User: What surface does this antibody Fv cover on its target, a DNA-binding protein from Gammaproteobacteria?

Target: MIKERVITIIKHSGMKNPELEAQTGIGRYTWQNIRNKPERELKTEEIEAVVKLYPHYALWIASGEIAPEIGQTSPEYDEVNSKLDSRAEG

Starting design: VH: QVQLQQSGPRLVRPSQTLSLTCAISGDSVSSRFVVWSWIRQSPSRGLEWLGRTYYVLIWIDDYAVSVKSRITVNPDTSRNQFTLQLNSVTPEDTALYYCARLTGIGSRSGAILDYWGQGTLVTVSS VL: QSALTQPASVSGSPGQSITISCTGTSSDIGRHNYVSWYQQHPDKAPKVLLYEVSKRPSGVSSRFSGSKSGNTASLTISGLQAEDQADYHCSSIDSNRQPVFGGGTKLTVL

Folding the sequences together gives this model.
Amino acid sequence: MIKERVITIIKHSGMKNPELEAQTGIGRYTWQNIRNKPERELKTEEIEAVVKLYPHYALWIASGEIAPEIGQTSPEYDEVNSKLDSRAEG
Amino acid sequence: QVQLQQSGPRLVRPSQTLSLTCAISGDSVSSRFVVWSWIRQSPSRGLEWLGRTYYVLIWIDDYAVSVKSRITVNPDTSRNQFTLQLNSVTPEDTALYYCARLTGIGSRSGAILDYWGQGTLVTVSS
Amino acid sequence: QSALTQPASVSGSPGQSITISCTGTSSDIGRHNYVSWYQQHPDKAPKVLLYEVSKRPSGVSSRFSGSKSGNTASLTISGLQAEDQADYHCSSIDSNRQPVFGGGTKLTVL
Repeated sequence: MIKERVITIIKHSGMKNPELEAQTGIGRYTWQNIRNKPERELKTEEIEAVVKLYPHYALWIASGEIAPEIGQTSPEYDEVNSKLDSRAEG
Repeated sequence: QVQLQQSGPRLVRPSQTLSLTCAISGDSVSSRFVVWSWIRQSPSRGLEWLGRTYYVLIWIDDYAVSVKSRITVNPDTSRNQFTLQLNSVTPEDTALYYCARLTGIGSRSGAILDYWGQGTLVTVSS
Repeated sequence: QSALTQPASVSGSPGQSITISCTGTSSDIGRHNYVSWYQQHPDKAPKVLLYEVSKRPSGVSSRFSGSKSGNTASLTISGLQAEDQADYHCSSIDSNRQPVFGGGTKLTVL
């Protein structure tokens, strides 16, 4: 649940693992394991790192809910880039 | 019952920092599912949202583009209050300043500014 | 950031119905139902009348109703009373996830 939403954010961002390391301080091989090993659970620090990059997704990461009226959204809701919205892939 | 009590100076000189405090009773500044906001009102601009602070996994702040370079909104959990600091003020910052609580998460009760402070008329003048 | 447009003033006689418009864009009012209306009497803080376009909080008279069509939301006050003389503000959420207000409408009851 939380891991699926974090993976969705990472995929939507287009960042590769070296870039994720630069932005989060969490090693690139850690991100490789997170992406590639279905049984690998997220650590609290890894969740917090993504929330700090995307504070507007905090509620969605934690609960799967959004509250656009307070500024809490999801990648699908944002449509901040019409190119991404027109592709409608998740 | 929630009450928001504002305090701070009513006269500020140009180039100085405007500082206001909103003390909360009947709720907690760290309550989940609420958002603490600053809004100002002037005859020329009407109601203008300035910024917010709230807690979802981390403390989140967010500021209106028009003031983003000059504004800070801070929660204070030990005193159960939140503050507004607006740097480098000009006479155009003269306004009636309100703190307010926004309630509602998702579609449950909507986004309602349900409790407002009493308002502080701040004049920026030499 | 989008500004919401309201008429500067409207007037009506006791017993009549009046409507106040609030026009935004396809990125705010046209995108979602996060539209609120606030009533403000002189020297008082605003008080919520409607949220999510048409919902009334407890204690708000059923004389206040709301709707939207396209990029325009509307507040309708039926059975106009002298106490309805006030300023009315609409609000929505802009494309930056931030609240925006309309310029306000002064309602005069003649």

Advisor: It covers a largely hydrophobic helical patch, including Val51, Ala58, Leu59 and Ala62, and the neighboring loop from Pro68 to Thr73, reaching on toward Tyr77. Binder residues carry H: for the heavy chain or L: for the light, numbered sequentially along each; target residues have no prefix. All structures and outcomes here are computed predictions, untested by experiment.

User: Is binding preserved in the H:leucine 57 to phenylalanine variant?

Advisor: No, predicted binding is reduced. H:Leu57, in CDR-H2, rests against Val51 and Ala62, whereas phenylalanine keeps only Ala62. The binder shifts, bringing H:Phe33 onto Leu59 but losing other contacts, including the hydrogen bond from H:Arg52 to the Ile70 backbone. The rigid ring probably fits this site poorly. The start remains the working design.

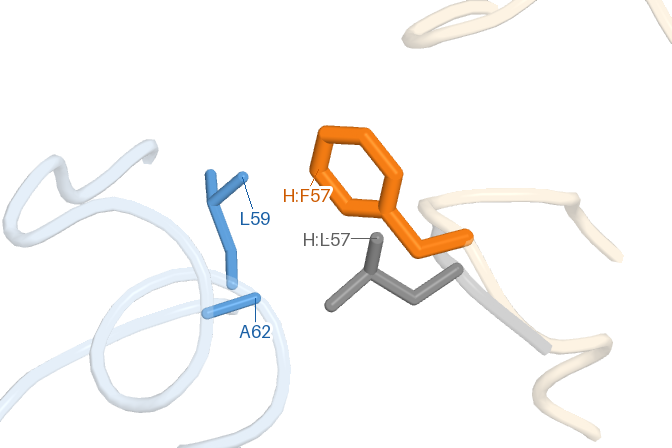
H:leucine 57 to phenylalanine near Leu59 and Ala62, with the old binder overlaid on the new pose, the old side chain gray, the new orange and target residues blue. In every panel, a dashed line is a polar contact in that particular model; a bond that most other predictions lack is treated as absent in the text.

User: Assess whether H:valine 56 to tryptophan, together with H:isoleucine 105 to methionine, damages binding.

Advisor: It does; predicted binding suffers badly. H:Val56 lies against Ala58 and Leu59, and H:Ile105, in CDR-H3, against Leu59 and Ile70. The variant cannot be placed reliably on the target, so its contacts are unknown. Crowding by tryptophan is plausible, but neither mutation can be blamed individually.

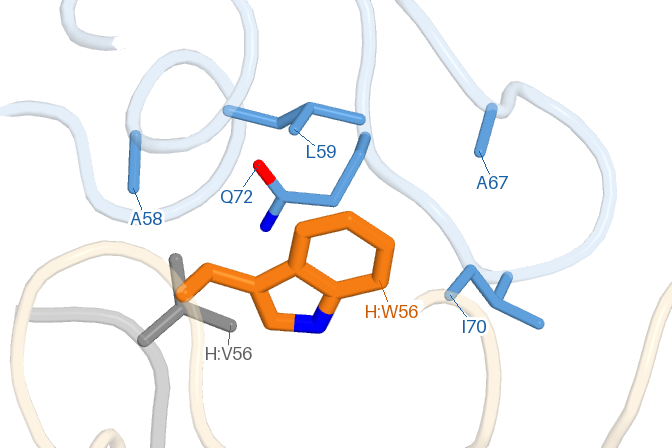
H:valine 56 to tryptophan, with Ala58, Leu59 and Ile70.

User: Does H:leucine 57 to valine make the binder stick better?

Advisor: No, predicted binding stays roughly where it is. The shorter valine loses Val51 and only grazes Ala58 and Ala62. This position seems to accept a smaller aliphatic group more readily than a ring. The working design keeps leucine.

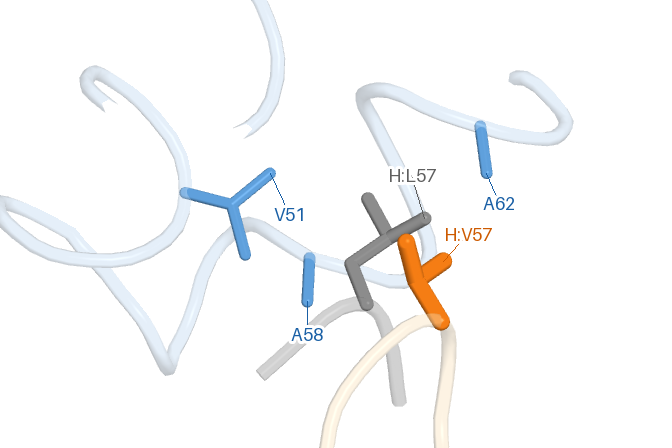
H:leucine 57 to valine, with Val51, Ala58 and Ala62.

User: Is the L:arginine 31 to histidine variant worth pursuing?

Advisor: Not for binding, which is predicted to be unchanged. In CDR-L1, arginine hydrogen-bonds to the Tyr77 backbone. Histidine instead bonds to Asn81 and leans against Asn81 and Leu84, apparently an even trade. Arginine stays.

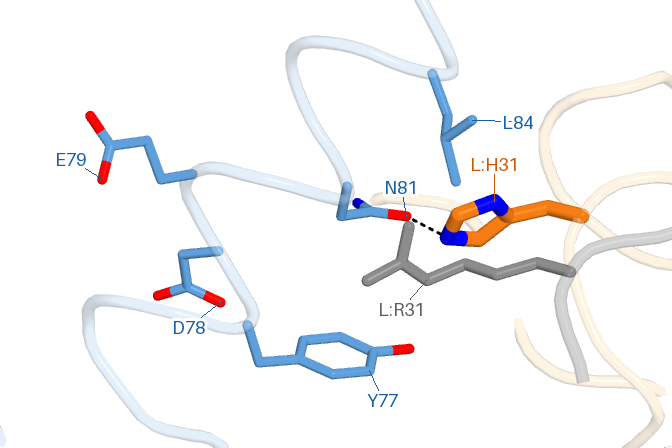
L:arginine 31 to histidine, with Tyr77, Asn81 and Leu84.

User: Does H:glycine 104 to threonine cost us anything in binding?

Advisor: No, it is predicted to gain binding. Both residues merely brush Glu69, and neighboring H:Ile105 loses its contact with Ile70, so the contacts don't explain the gain. Replacing flexible glycine may steady CDR-H3. H:Thr104 enters the working design.

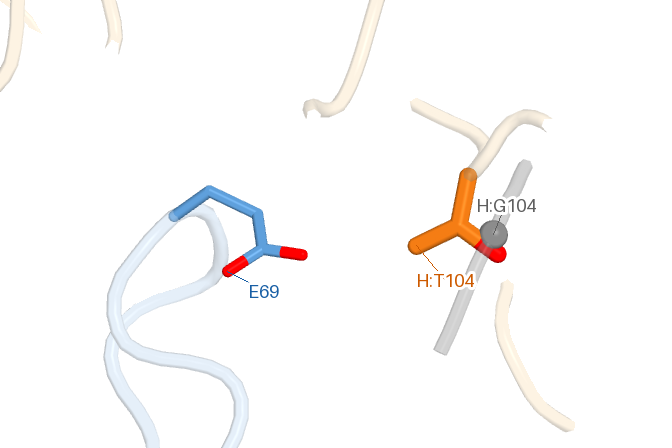
H:glycine 104 to threonine, beside Glu69.

User: Is binding preserved with L:tyrosine 34 to arginine?

Advisor: No, modelled binding is reduced. L:Tyr34, in CDR-L1, sits against Pro68 and Glu69. Arginine keeps both and adds a hydrogen bond to Tyr77, while L:Arg31 reaches Asp85, so no lost contact accounts for the drop. Perhaps a flat ring suits the proline surface better than a flexible, charged chain. Tyrosine stays.

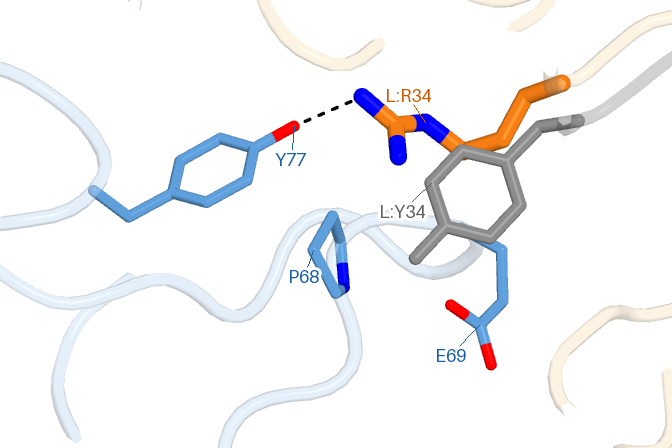
L:tyrosine 34 to arginine, with Pro68, Glu69 and Tyr77.

User: Assess whether L:arginine 97 to tyrosine damages binding.

Advisor: It doesn't; predicted binding improves. This CDR-L3 arginine touches Gly71, hydrogen-bonds to His56 and Thr73, and forms a salt bridge with Asp78. Tyrosine gives up those bonds and lies against Pro68, Gly71, Thr73, Tyr77 and Arg87.

The binder also resettles: H:Arg52, H:Tyr54 and H:Thr104 close in on Ile70, while H:Leu102 eases away and H:Tyr54 loses its bond to that residue's backbone. Nonpolar packing may be worth more here than polar bonds that compete with water. L:Tyr97 joins the working design.

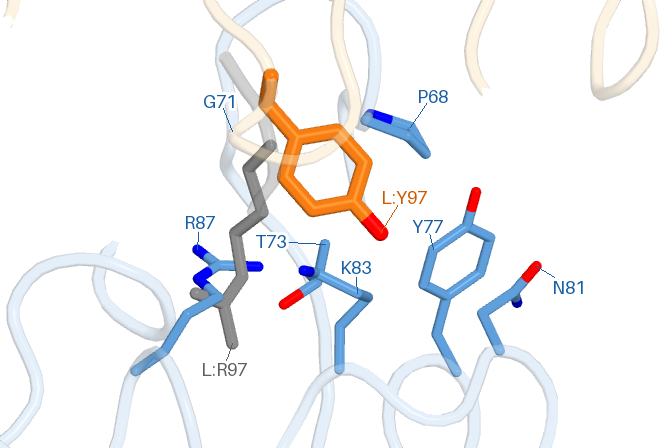
L:arginine 97 to tyrosine, with Pro68, Gly71, Thr73, Tyr77 and Arg87.

User: Does H:leucine 57 to tyrosine make the binder stick better?

Advisor: No, it makes predicted binding far worse. Like phenylalanine, tyrosine keeps Ala62 and loses Val51. H:Phe33 gains Leu59, but H:Ile58 comes off Lys52 and H:Ile60 off Pro55. This suggests that a ring here disturbs how CDR-H2 sits on the helical patch.

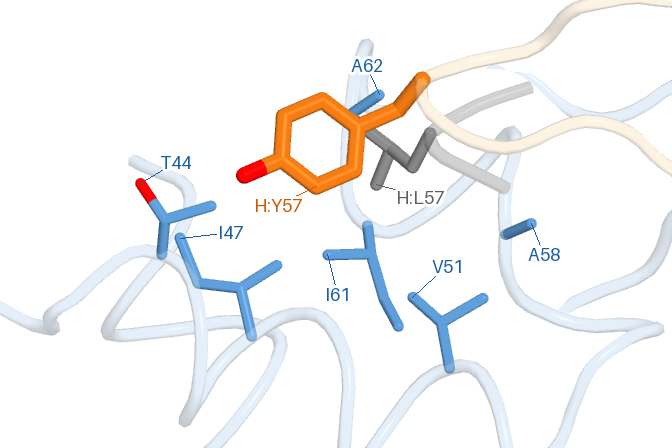
H:leucine 57 to tyrosine, with Val51, Ala58, Ile61 and Ala62.

User: Is the H:leucine 102 to glutamine variant worth pursuing?

Advisor: No, it is predicted to bind far worse. In the working design this CDR-H3 leucine only skims Ile70. Glutamine skims Glu69 and Ile70, and H:Ile105 gains contact with Leu59 and Ile70, which leaves the loss unexplained. Leucine may support the loop from a sheltered spot where an amide lacks hydrogen-bond partners.

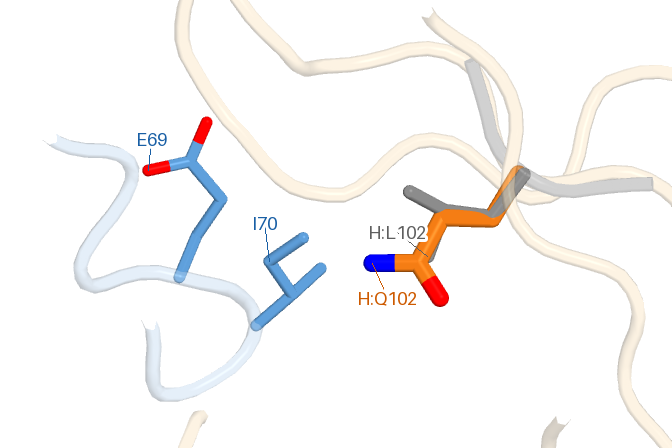
H:leucine 102 to glutamine, with Glu69 and Ile70.

User: Does H:threonine 104 to leucine, combined with H:glycine 106 to lysine, cost us anything?

Advisor: No, the pair gains predicted binding. Threonine contacts Ile70, whereas leucine spans Ala67, Glu69 and Ile70. Neither H:Gly106 nor H:Lys106 holds a consistent target contact. Elsewhere, H:Leu57 reaches Ile61 and the H:Gly110 backbone hydrogen-bonds to Glu69. Leucine's larger nonpolar surface is a plausible contributor, but no variant separates the two mutations. Both enter the working design.

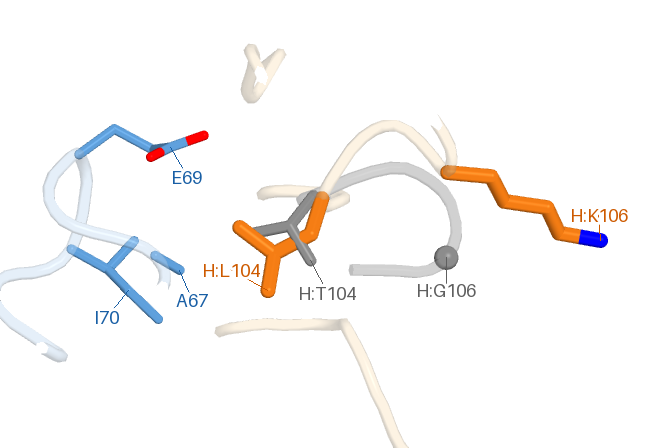
H:threonine 104 to leucine and H:glycine 106 to lysine, with Ala67, Glu69 and Ile70.

User: Is binding preserved in the H:serine 109 to proline variant?

Advisor: Yes, it is essentially preserved in the prediction. Either residue makes only glancing contact with Glu69, and this part of CDR-H3 seems to tolerate proline's restricted backbone. Serine stays.

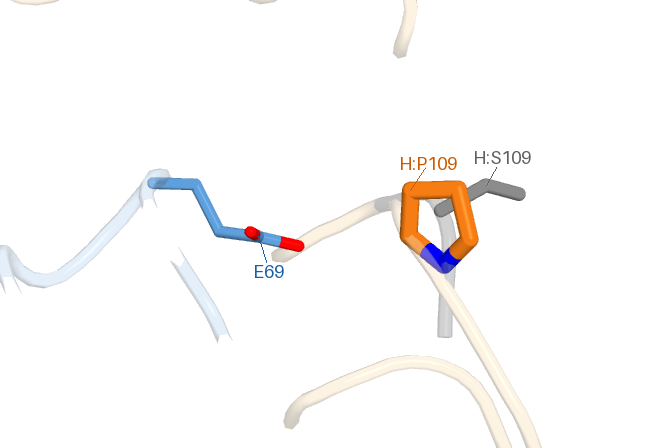
H:serine 109 to proline, beside Glu69.

User: Assess whether L:serine 95 to glycine damages binding.

Advisor: It doesn't; computed binding is stable. Serine, in CDR-L3, has no lasting target contact, while glycine forms a backbone-to-backbone hydrogen bond with Ser86. Added flexibility may offset that bond. The mutation is not carried forward.

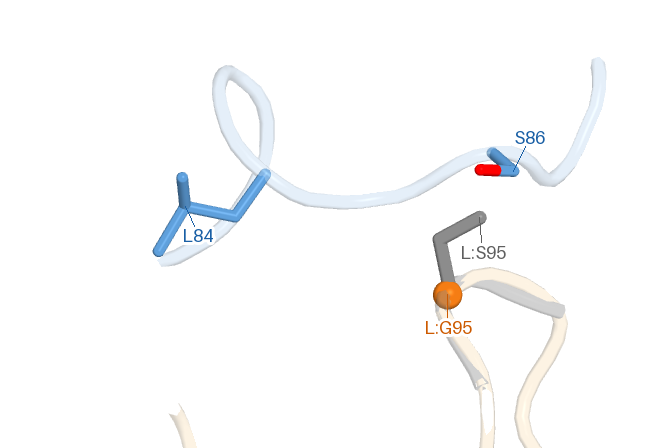
L:serine 95 to glycine, with Leu84 and Ser86.

User: Does H:tyrosine 54 to tryptophan make the binder stick better?

Advisor: No, it makes predicted binding worse. This CDR-H2 tyrosine presses against Ile70 and Gln72 and hydrogen-bonds to Gln72. Tryptophan keeps the packing and adds Leu59, but the bond disappears and H:Val35 loses Ile70. Tyrosine's hydroxyl and smaller ring probably match this site better, and it stays.

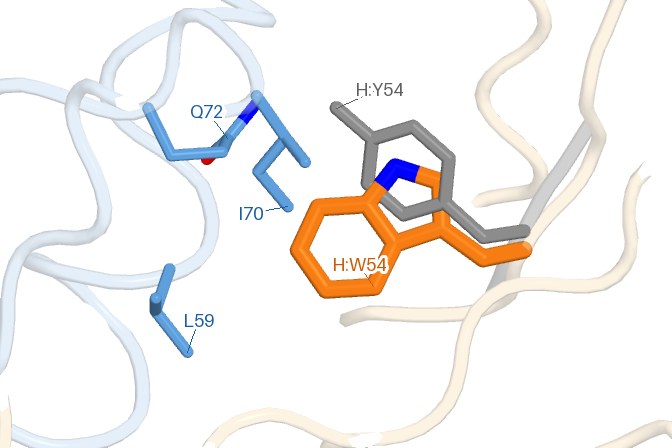
H:tyrosine 54 to tryptophan, with Leu59, Ile70 and Gln72.

User: Is the L:tyrosine 97 to leucine variant worth pursuing?

Advisor: Not for binding; the prediction is about unchanged. Leucine keeps tyrosine's contacts with Pro68 and Gly71 but loses Tyr77. Meanwhile H:Tyr54 regains its bond to the Ile70 backbone, and H:Leu57 loses Ile61. A ring thus appears optional if a sizable hydrophobic group fills the site. The working design keeps tyrosine.

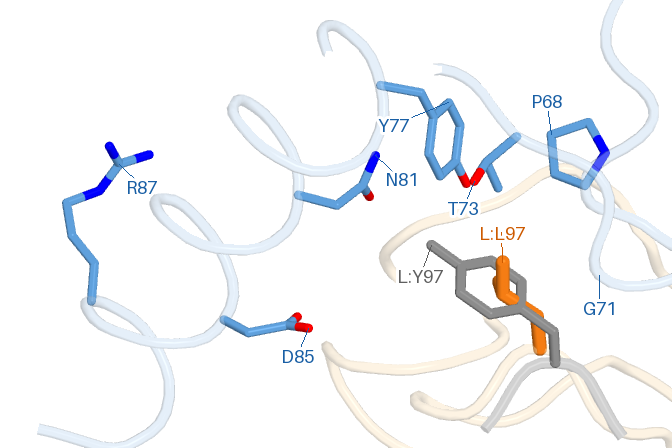
L:tyrosine 97 to leucine, with Pro68, Gly71 and Tyr77.

User: Does pairing H:serine 109 to arginine with L:tyrosine 97 to leucine cost us anything?

Advisor: No cost; predicted binding holds. Arginine grazes Ile66 as well as Glu69, and the other contact changes match those of L:Leu97 alone. The positive charge forms no salt bridge with Glu69 and seems to add little. Neither mutation is kept.

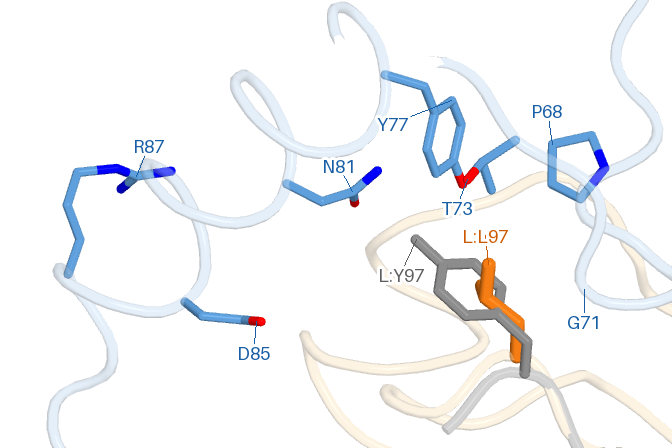
L:tyrosine 97 to leucine in the paired variant, with Pro68, Gly71 and Tyr77.

User: Is binding preserved with H:serine 109 to histidine?

Advisor: Yes, modelled binding is essentially preserved. Histidine loses even serine's faint contact with Glu69, consistent with this side chain contributing little. Serine stays.

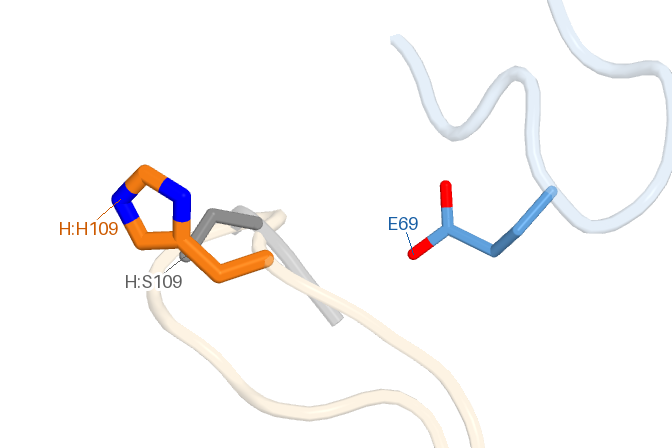
H:serine 109 to histidine, with Glu69.

User: Which design is best overall?

Advisor: The working design, which differs from the start by H:glycine 104 to leucine, H:glycine 106 to lysine and L:arginine 97 to tyrosine. It is predicted to bind far better than the start, with a confidently modelled interface.

Final design: VH: QVQLQQSGPRLVRPSQTLSLTCAISGDSVSSRFVVWSWIRQSPSRGLEWLGRTYYVLIWIDDYAVSVKSRITVNPDTSRNQFTLQLNSVTPEDTALYYCARLTLIKSRSGAILDYWGQGTLVTVSS VL: QSALTQPASVSGSPGQSITISCTGTSSDIGRHNYVSWYQQHPDKAPKVLLYEVSKRPSGVSSRFSGSKSGNTASLTISGLQAEDQADYHCSSIDSNYQPVFGGGTKLTVL

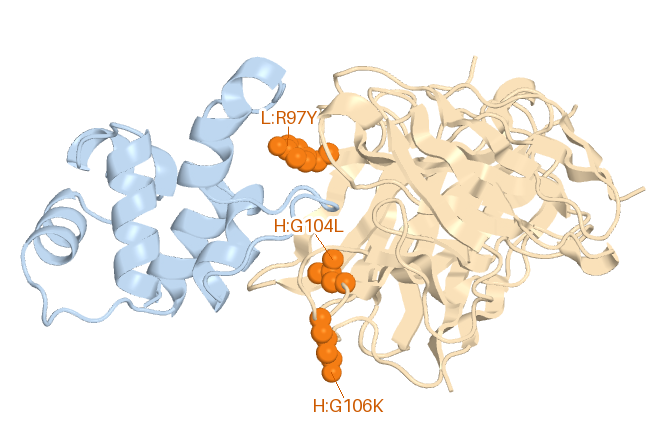
The whole final complex, with the target pale blue, the binder pale orange and side chains that differ from the start as orange spheres.

User: What does this target want from a binder?

Advisor: The predictions favor close, mostly nonpolar packing around the target loop. Ile70 is surrounded by H:Val35, H:Arg52, H:Tyr54 and H:Leu104, the last assessed only alongside H:Lys106. Hydrogen bonds run from H:Arg52 to the Ile70 backbone, from H:Tyr54 to Gln72 and from the H:Gly110 backbone to Glu69. Around Pro68, they favor tyrosine at L:34 and tyrosine or leucine at L:97, with L:Ile93 against Glu69.

On the helical patch, they favor aliphatic side chains: H:Val56, H:Ile58, and leucine or valine at H:57. They also favor keeping H:Leu102, despite its slight contact.

They disfavor aromatic rings at H:57, tryptophan at H:54, glutamine at H:102, arginine at L:34 or L:97, and H:Trp56 combined with H:Met105. The mutations tried at H:109, L:31 and L:95 leave predicted binding about the same, even where a new hydrogen bond appears.